Scientist: How does a small helical binder grip a site where greasy helical side chains lie among charged residues and loops? The target is bacterial NADH-quinone oxidoreductase subunit G.

Target sequence: MTQSSNKITIDGRAVCFQPGQTIMEAATEASVYIPHLCHHPDYPPHGSCKVCTVKVDGRYLASCSEKAVDGMEVQNNCKDLKDLRRSITQLLFVDGNHYCPSCERSGNCQLQAIGYALEMQENHYTQLFPTRKVDASHPDIILDPDRCILCGLCVRASEAEGKNLFKIGGRGQNSYLSVCSDSGLLGDSSISVNDKAAQICPVGAILIRGEGFHIPIGERLYDHQQITSVGNCRPRYNHSTSNLTERKKREGPEHSKPINLTTGKHTNGK

Starting binder, 74 residues: PDIVEELLDEQDFSPEKREEYKPILRRYMSKLFENGDEETTETILEIIRNLLKIFKNGKADELDYYMRILVRHF

The two are predicted to dock like this:
């Protein structure tokens, strides 16, 4: 009988898997963290970010889409892989307006947290002025298209919810996140703060107004905890509380307002 | 010497994938090295080598996307 042979190794550790699981799914069930931005356990694999790349028997494979096969020897923590992940993560940081000191997602941003886990230096890259305006048309939800990493999570979440509010338009170098409403604006869509699509963004591209600043510095998810320890998931907020009213008073800041990084105002973590 | 051919030779691409990726790399190479000093050139080449490892059996449109980001950055 061959049924006892559903095992892979990840960095020398034996990991069981069910037939049909990806390497990422098997690792997650075994509490082995593989860095990722476009993968979510509730949604079909996408594979676009390639941060989840692992080394399997000397080959580089996307763990979020590659099926586990009995006897695979997976490396998730080796030097050449770390350098590879740094290269892709660096490109994600420079593609748009990822200016952490002024970003409402700072301290809860998965891209930022992956950068810390990869031991990358501060984000010192020159930020370009944004080429697309912030969509602040919705009273509770902001879309900043220049912070989008094109991970497709909001697309898949909205599809699963039956609202189909987002799509990735264009192709190749001209890809972009599009809102599926008559005007192309969130305010003319059926989006709700309680939609998974409104809460799932791993970065600061889709934000619920005031939510990021409601959590004190030092208490944000990644202020004291590595993403390798606590994973990518965030608690879902209940928007029936009185704090929603205060958050609705906040004007959506334009992401085009540059902030000079000259002090330790950001990410002190304590 | 043709740096695009050299980069593809390093990664042991199939003939089909090699021909698929060659025009993508050529599209961006002259732009990437217009202003490069030696350190910048070495950094760009290292990033391209890592992208080619990631996309060895990947999709041309995804490689094209990341090559464009690289050009915008440098």
């Amino acid at each position: 009988m061959t049924q006892s042979s559903n095992k892979i190794t990840i960095d020398g550790r034996a990991v069981c898997f069910q037939p049909g699981q990806t390497i990422m799914e098997a690792a997650t069930e075994a509490s082995v963290y593989i860095p990722h931005l476009c993968h979510h356990p509730d949604y079909p694999p996408h594979g676009s970010c390639k941060v989840c790349t692992v080394k399997v028997d000397g080959r580089y494979l996307a763990s979020c889409s590659e099926k586990a096969v009995d006897g695979m020897e997976v490396q998730n923590n080796c030097k050449d892989l770390k350098d590879l992940r740094r290269s892709i993560t660096q490109l994600l940081f420079v593609d748009g307006n990822h200016y952490c000191p002024s970003c409402e997602r700072s301290g809860n941003c998965q891209l930022q947290a992956i950068g810390y886990a990869l031991e990358m230096q501060e984000n010192h890259y020159t930020q370009l002025f944004p080429t697309r305006k912030v969509d602040a048309s919705h009273p509770d939800i902001i879309l900043d298209p220049d912070r989008c990493i094109l991970c497709g999570l909001c697309v898949r979440a909205s599809e699963a919810e039956g609202k189909n509010l987002f799509k990735i338009g264009g192709r190749g170098q001209n890809s972009y996140l599009s809102v599926c409403s008559d005007s192309g604006l969130l305010g003319d869509s059926s989006i709700s703060v309680n939609d998974k699509a409104a809460q799932i963004c791993p970065v600061g591209a889709i934000l619920i107004r005031g939510e990021g600043f409601h959590i004190p510095i030092g208490e944000r998810l990644y202020d004291h905890q590595q993403i390798t320890s606590v994973g990518n998931c965030r608690p879902r907020y209940n928007h029936s509380t009185s704090n929603l009213t205060e958050r609705k008073k906040r004007e959506g800041p334009e992401h085009s307002k540059p902030i000079n990084l000259t002090t330790g105002k950001h990410t002190n973590g304590k | 010497p043709d740096i695009v051919e050299e980069l593809l030779d390093e990664q042991d691409f199939s003939p089909e994938k090699r021909e698929e990726y060659k025009p993508i790399l050529r599209r961006y190479m002259s732009k990437l090295f217009e202003n490069g000093d030696e350190e910048t050139t070495e950094t760009i080449l290292e990033i391209i080598r890592n992208l080619l490892k990631i996309f060895k059996n990947g999709k041309a449109d995804e490689l094209d996307y990341y090559m464009r980001i690289l050009v915008r950055h440098f």

Colleague: It has to cover the hydrophobic surface while accommodating the charges around it. Every structure and binding effect we discuss is computed, and none is measured.

Scientist: What does the binder variant p.Tyr28His/p.Phe55Tyr do?

Colleague: Predicted binding is essentially unchanged, so the starting design remains the incumbent. His28 only grazes target Gln173, to which Tyr28 hydrogen-bonds, though binder Asp64 gains a bond to that residue's backbone. Tyr55 rests against target Lys50, as phenylalanine does.

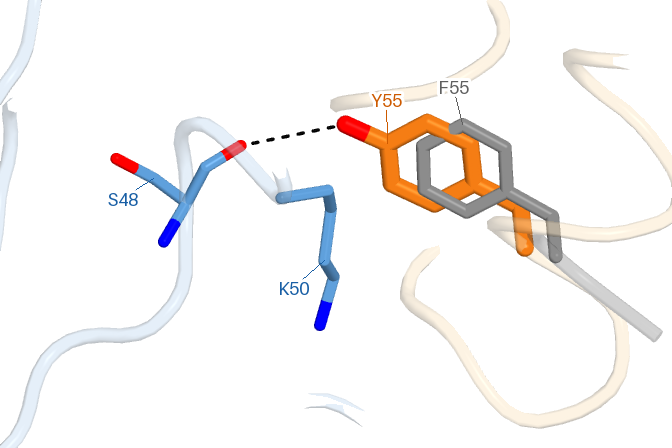
The binder's p.Phe55Tyr is shown near target Ser48 and Lys50, with the old side chain gray, the new one orange and target residues blue. Here and below, any dashes link polar atoms that lie close in one sampled model; only those that persist from model to model count as bonds in the text.

Scientist: And p.Lys53Ile/p.Arg72Ser?

Colleague: The modelled interface holds level, and the incumbent stays. Ile53 meets target Tyr60 and Leu84 just as lysine does, suggesting that this contact relies on hydrocarbon more than charge. Ser72 gives up only a glancing contact with target Asp95.

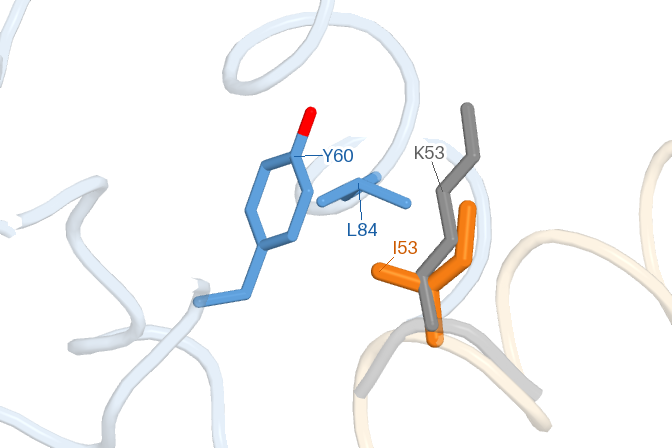
Substitution p.Lys53Ile is shown with target Tyr60 and Leu84.

Scientist: What about p.Asn50Met/p.Tyr65His?

Colleague: That is a far poorer predicted binder, with no reliable placement on the target. In the incumbent, Asn50 hydrogen-bonds to target Ser87, while Tyr65 bonds to Asp95 and lies against Leu150 and Gly172. Methionine lacks asparagine's amide and histidine is shorter than tyrosine, so either could be responsible.

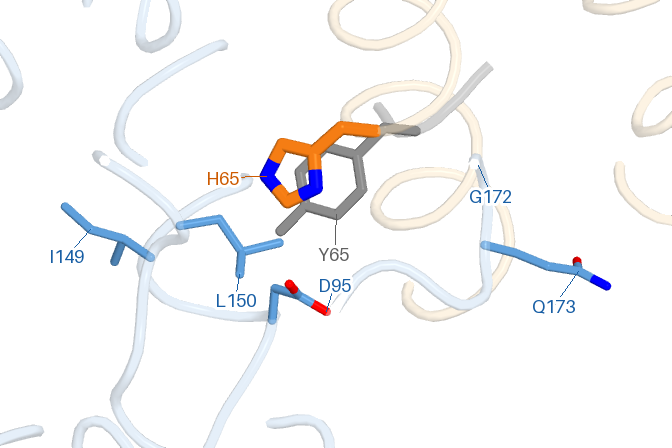
Substitution p.Tyr65His is shown with target Asp95, Ile149, Leu150, Gly172 and Gln173.

Scientist: How does p.Ile54Leu fare?

Colleague: It is predicted to improve binding and becomes the incumbent. From the binder's third helix, isoleucine touches target Lys50 and Leu84; leucine keeps those and adds Thr53 and Ile88. Branching farther from the backbone probably lets the same bulk fit this recess more closely.

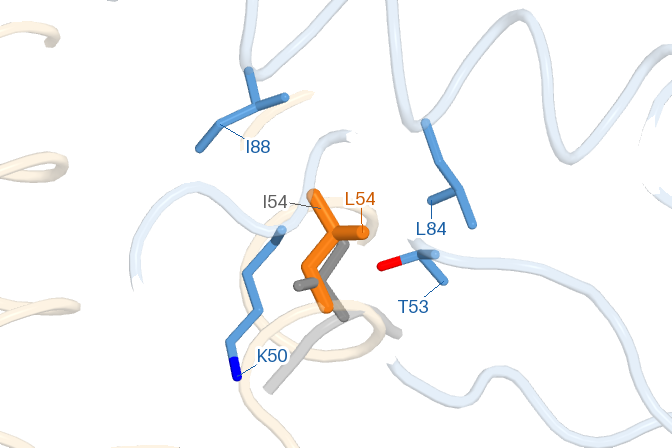
Substitution p.Ile54Leu is shown with target Lys50, Thr53, Leu84 and Ile88.

Scientist: What happens with p.Glu46His/p.Tyr65Arg?

Colleague: The modelled interaction gets stronger, and both substitutions carry forward. Glu46 has no lasting contact in the previous incumbent, whereas His46 hydrogen-bonds to target Asp83. On the fourth helix, Arg65 replaces tyrosine's hydrogen bond to target Asp95 with a salt bridge, bonds to the Ile149 backbone and still touches Leu150. Both suit acidic neighbours, but their contributions cannot be separated.

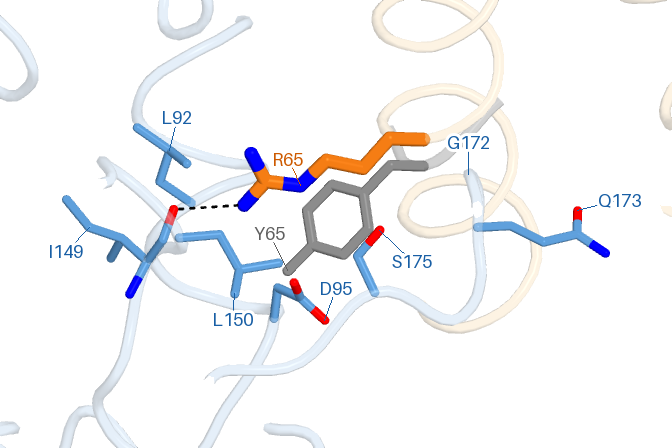
Substitution p.Tyr65Arg is shown with target Leu92, Asp95, Ile149, Leu150, Gly172, Gln173 and Ser175.

Scientist: And p.Tyr66Val/p.His73Met?

Colleague: The modelled interface deteriorates sharply. Tyr66 covers target Ile88, Leu91 and Leu92, while the smaller valine scarcely reaches Ile88 and Leu91. Met73 keeps histidine's contact with target Val94 and adds Gln90 and Tyr125. Losing the ring plausibly leaves a gap, but this pair cannot assign blame.

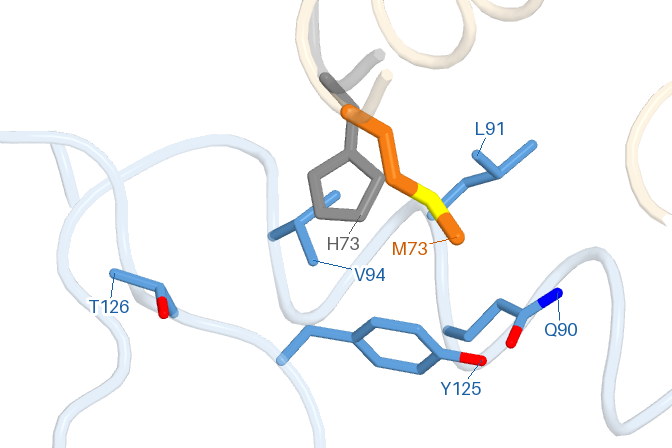
Substitution p.His73Met is shown with target Gln90, Leu91, Val94, Tyr125 and Thr126.

Scientist: What does p.His73Met do alone?

Colleague: It is expected to be a much weaker binder than the incumbent. Methionine touches target Leu91 and Asp95 as well as Val94, and binder Arg72 gains a salt bridge to Asp95, while His46 loses its close packing with target Asp83. These contacts hardly explain so large a drop. It does mean that the previous loss cannot simply be pinned on Val66.

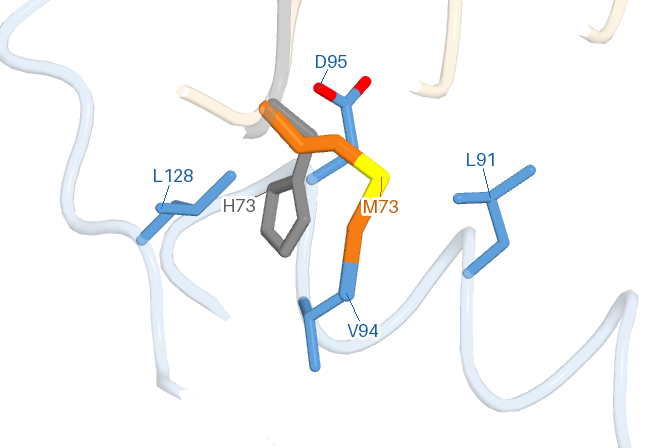
Substitution p.His73Met is shown with target Leu91, Val94, Asp95 and Leu128, with the old binder laid onto the new pose.

Scientist: And p.Ile47Tyr/p.His73Met?

Colleague: This is a better predicted binder and takes over as incumbent. Ile47 only brushes target Ser87, Gln90 and Leu91; Tyr47 lies against them all and reaches Tyr125. Met73 now meets target Leu91, Val94 and Tyr125, and binder Arg72 again pairs with Asp95. Comparison with the previous variant shows that Tyr47 makes the difference when methionine is present, perhaps by completing a shared hydrophobic patch. Whether it needs Met73 is unknown.

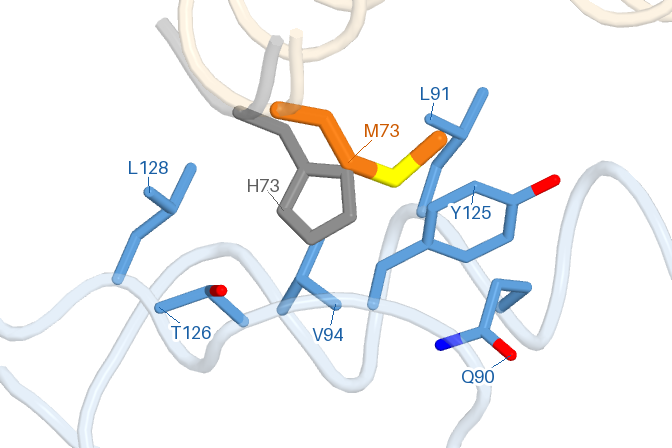
Substitution p.His73Met is shown with target Gln90, Leu91, Val94, Tyr125, Thr126 and Leu128.

Scientist: What about p.Glu62Asp?

Colleague: The modelled interaction is about as strong as before, so Glu62 stays. Either acid sits against target Ser48 in a loop, and the difference in length seems unimportant there.

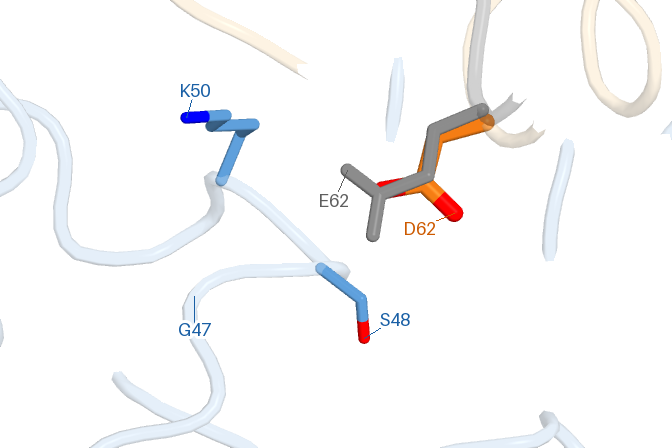
Substitution p.Glu62Asp is shown with target Gly47, Ser48 and Lys50.

Scientist: How does p.Tyr47Lys/p.Arg65Phe compare?

Colleague: It is predicted to impair binding severely. Lys47 abandons the ring's broad contact and merely skims target Gln90. Phe65 still touches target Leu150 but cannot make arginine's bonds to Asp95 and the Ile149 backbone. New salt bridges, from binder Glu62 to target Lys50 and binder Arg68 to target Asp95, apparently do not compensate. Either substitution could account for the loss.

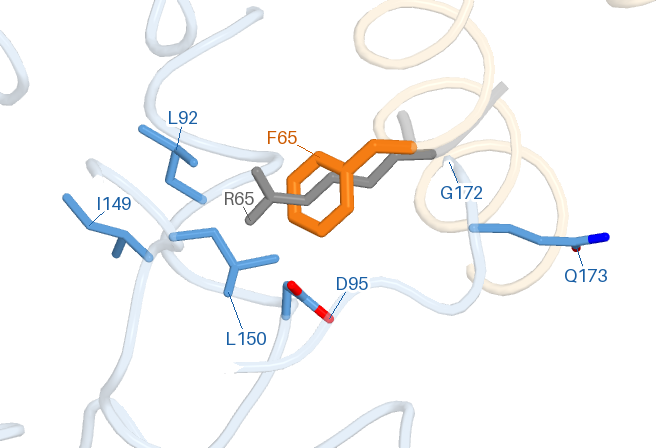
Substitution p.Arg65Phe is shown with target Leu92, Asp95, Ile149, Leu150, Gly172 and Gln173.

Scientist: And p.Asn50Leu/p.Ile69Lys?

Colleague: That is a much poorer predicted binder, and it docks differently. In the incumbent, Asn50 hydrogen-bonds to target Asp83 and Ser87, while Ile69 sits against Leu91 and Asp95. Here they trade places: Leu50 meets Leu91 and Asp95, and Lys69 bonds to Asp83 and Ser87. Reversing the polar and hydrophobic pattern may be what disrupts the original arrangement.

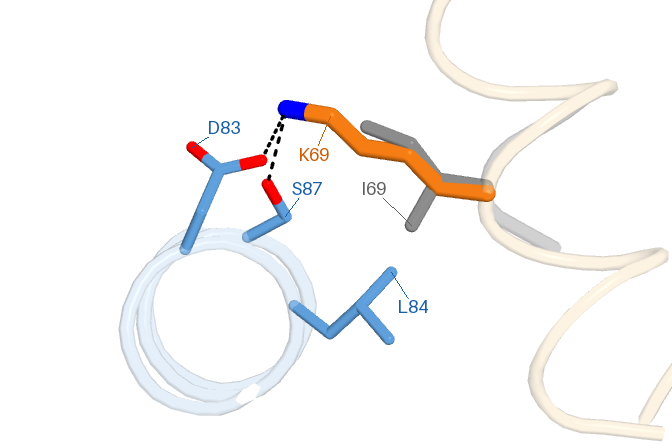
Substitution p.Ile69Lys is shown with target Asp83, Leu84 and Ser87, with the old binder laid onto the new pose.

Scientist: What does p.Tyr47Arg/p.Asn57Met do?

Colleague: The modelled interaction gets weaker. Arg47 hydrogen-bonds to target Gln90 but loses tyrosine's packing against Ser87, Leu91 and Tyr125. In a binder loop, Met57 gives up asparagine's faint contact with target Leu61. The missing ring is the likelier cause, though it is not isolated.

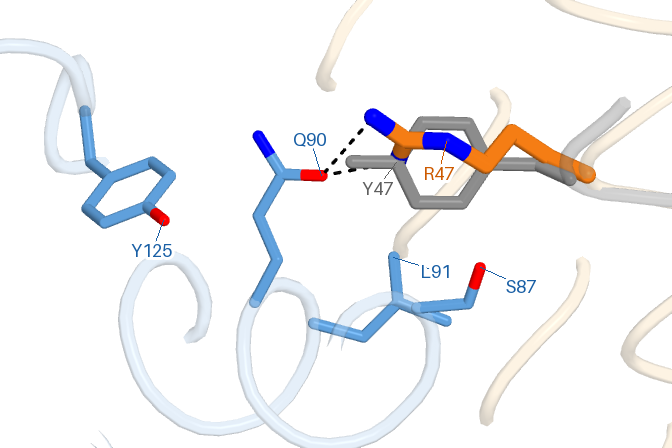
Substitution p.Tyr47Arg is shown with target Ser87, Gln90, Leu91 and Tyr125.

Scientist: What about p.Leu51Phe/p.Leu54Tyr?

Colleague: It is expected to be a far weaker binder, and its position on the target becomes uncertain. The incumbent's Leu51 rests on target Leu91, and Leu54 fits among Lys50, Thr53, Leu84 and Ile88. One or both rings may be too bulky for these spaces.

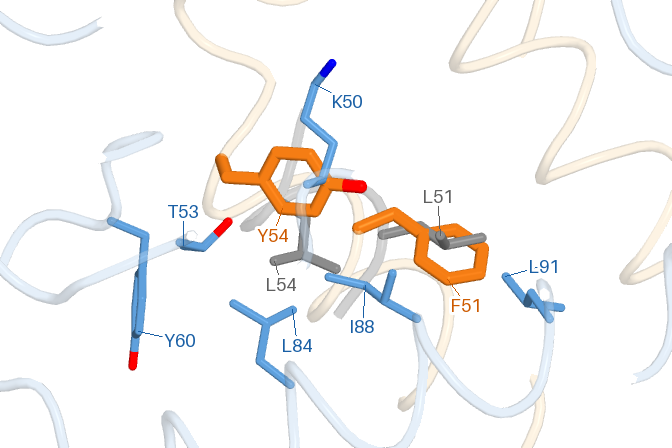
Substitutions p.Leu54Tyr and p.Leu51Phe are shown with target Lys50, Thr53, Tyr60, Leu84, Ile88 and Leu91.

Scientist: And p.Arg68Met?

Colleague: Predicted binding holds steady, so the incumbent keeps arginine. Both long side chains lie against target Gln173, suggesting that the charge contributes little.

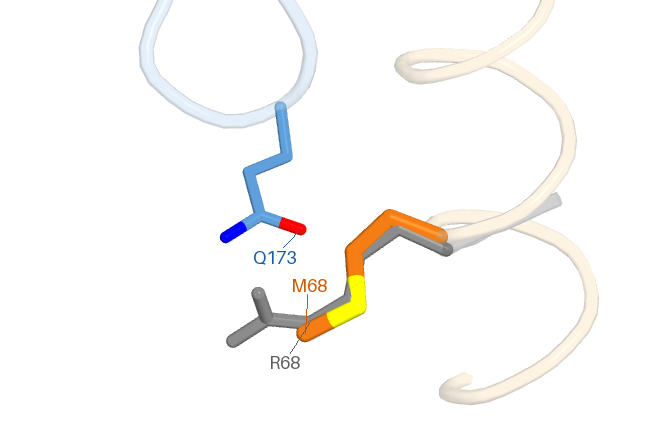
Substitution p.Arg68Met is shown with target Gln173.

Scientist: Which design comes out best overall?

Colleague: The one carrying p.Glu46His/p.Ile47Tyr/p.Ile54Leu/p.Tyr65Arg/p.His73Met. It is expected to be a far stronger binder than the starting design, and its interface is modelled with confidence.

Final sequence: PDIVEELLDEQDFSPEKREEYKPILRRYMSKLFENGDEETTETILHYIRNLLKLFKNGKADELDRYMRILVRMF

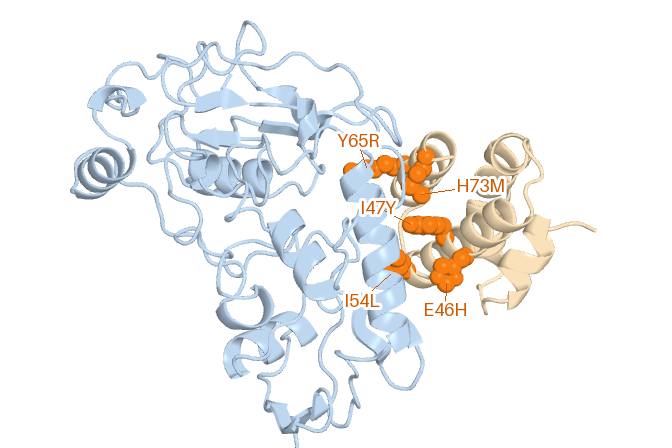
The final complex is shown with the target pale blue, the binder pale orange and side chains that differ from the start as orange spheres.

Scientist: So what does this target want from a binder?

Colleague: The predictions favor hydrophobic cover around target Leu91 from the binder's third and fourth helices, supplied by Tyr47, Leu51, Tyr66, Ile69, Leu70 and Met73, with Leu54 beside target Leu84 and Ile88. Around that core they favor polar partners: binder His46 and Asn50 for target Asp83, with Asn50 also bonding to Ser87, and binder Arg65 and Arg72 for target Asp95. Binder positions 53, 55, 62 and 68 appear tolerant of the substitutions tried.

They disfavor Met73 without Tyr47. With less certainty, because those substitutions come in pairs, they also disfavor long cations at binder position 47, rings at 51 and 54, hydrophobic residues at 50, histidine or phenylalanine at 65, a small side chain at 66 and a charge at 69.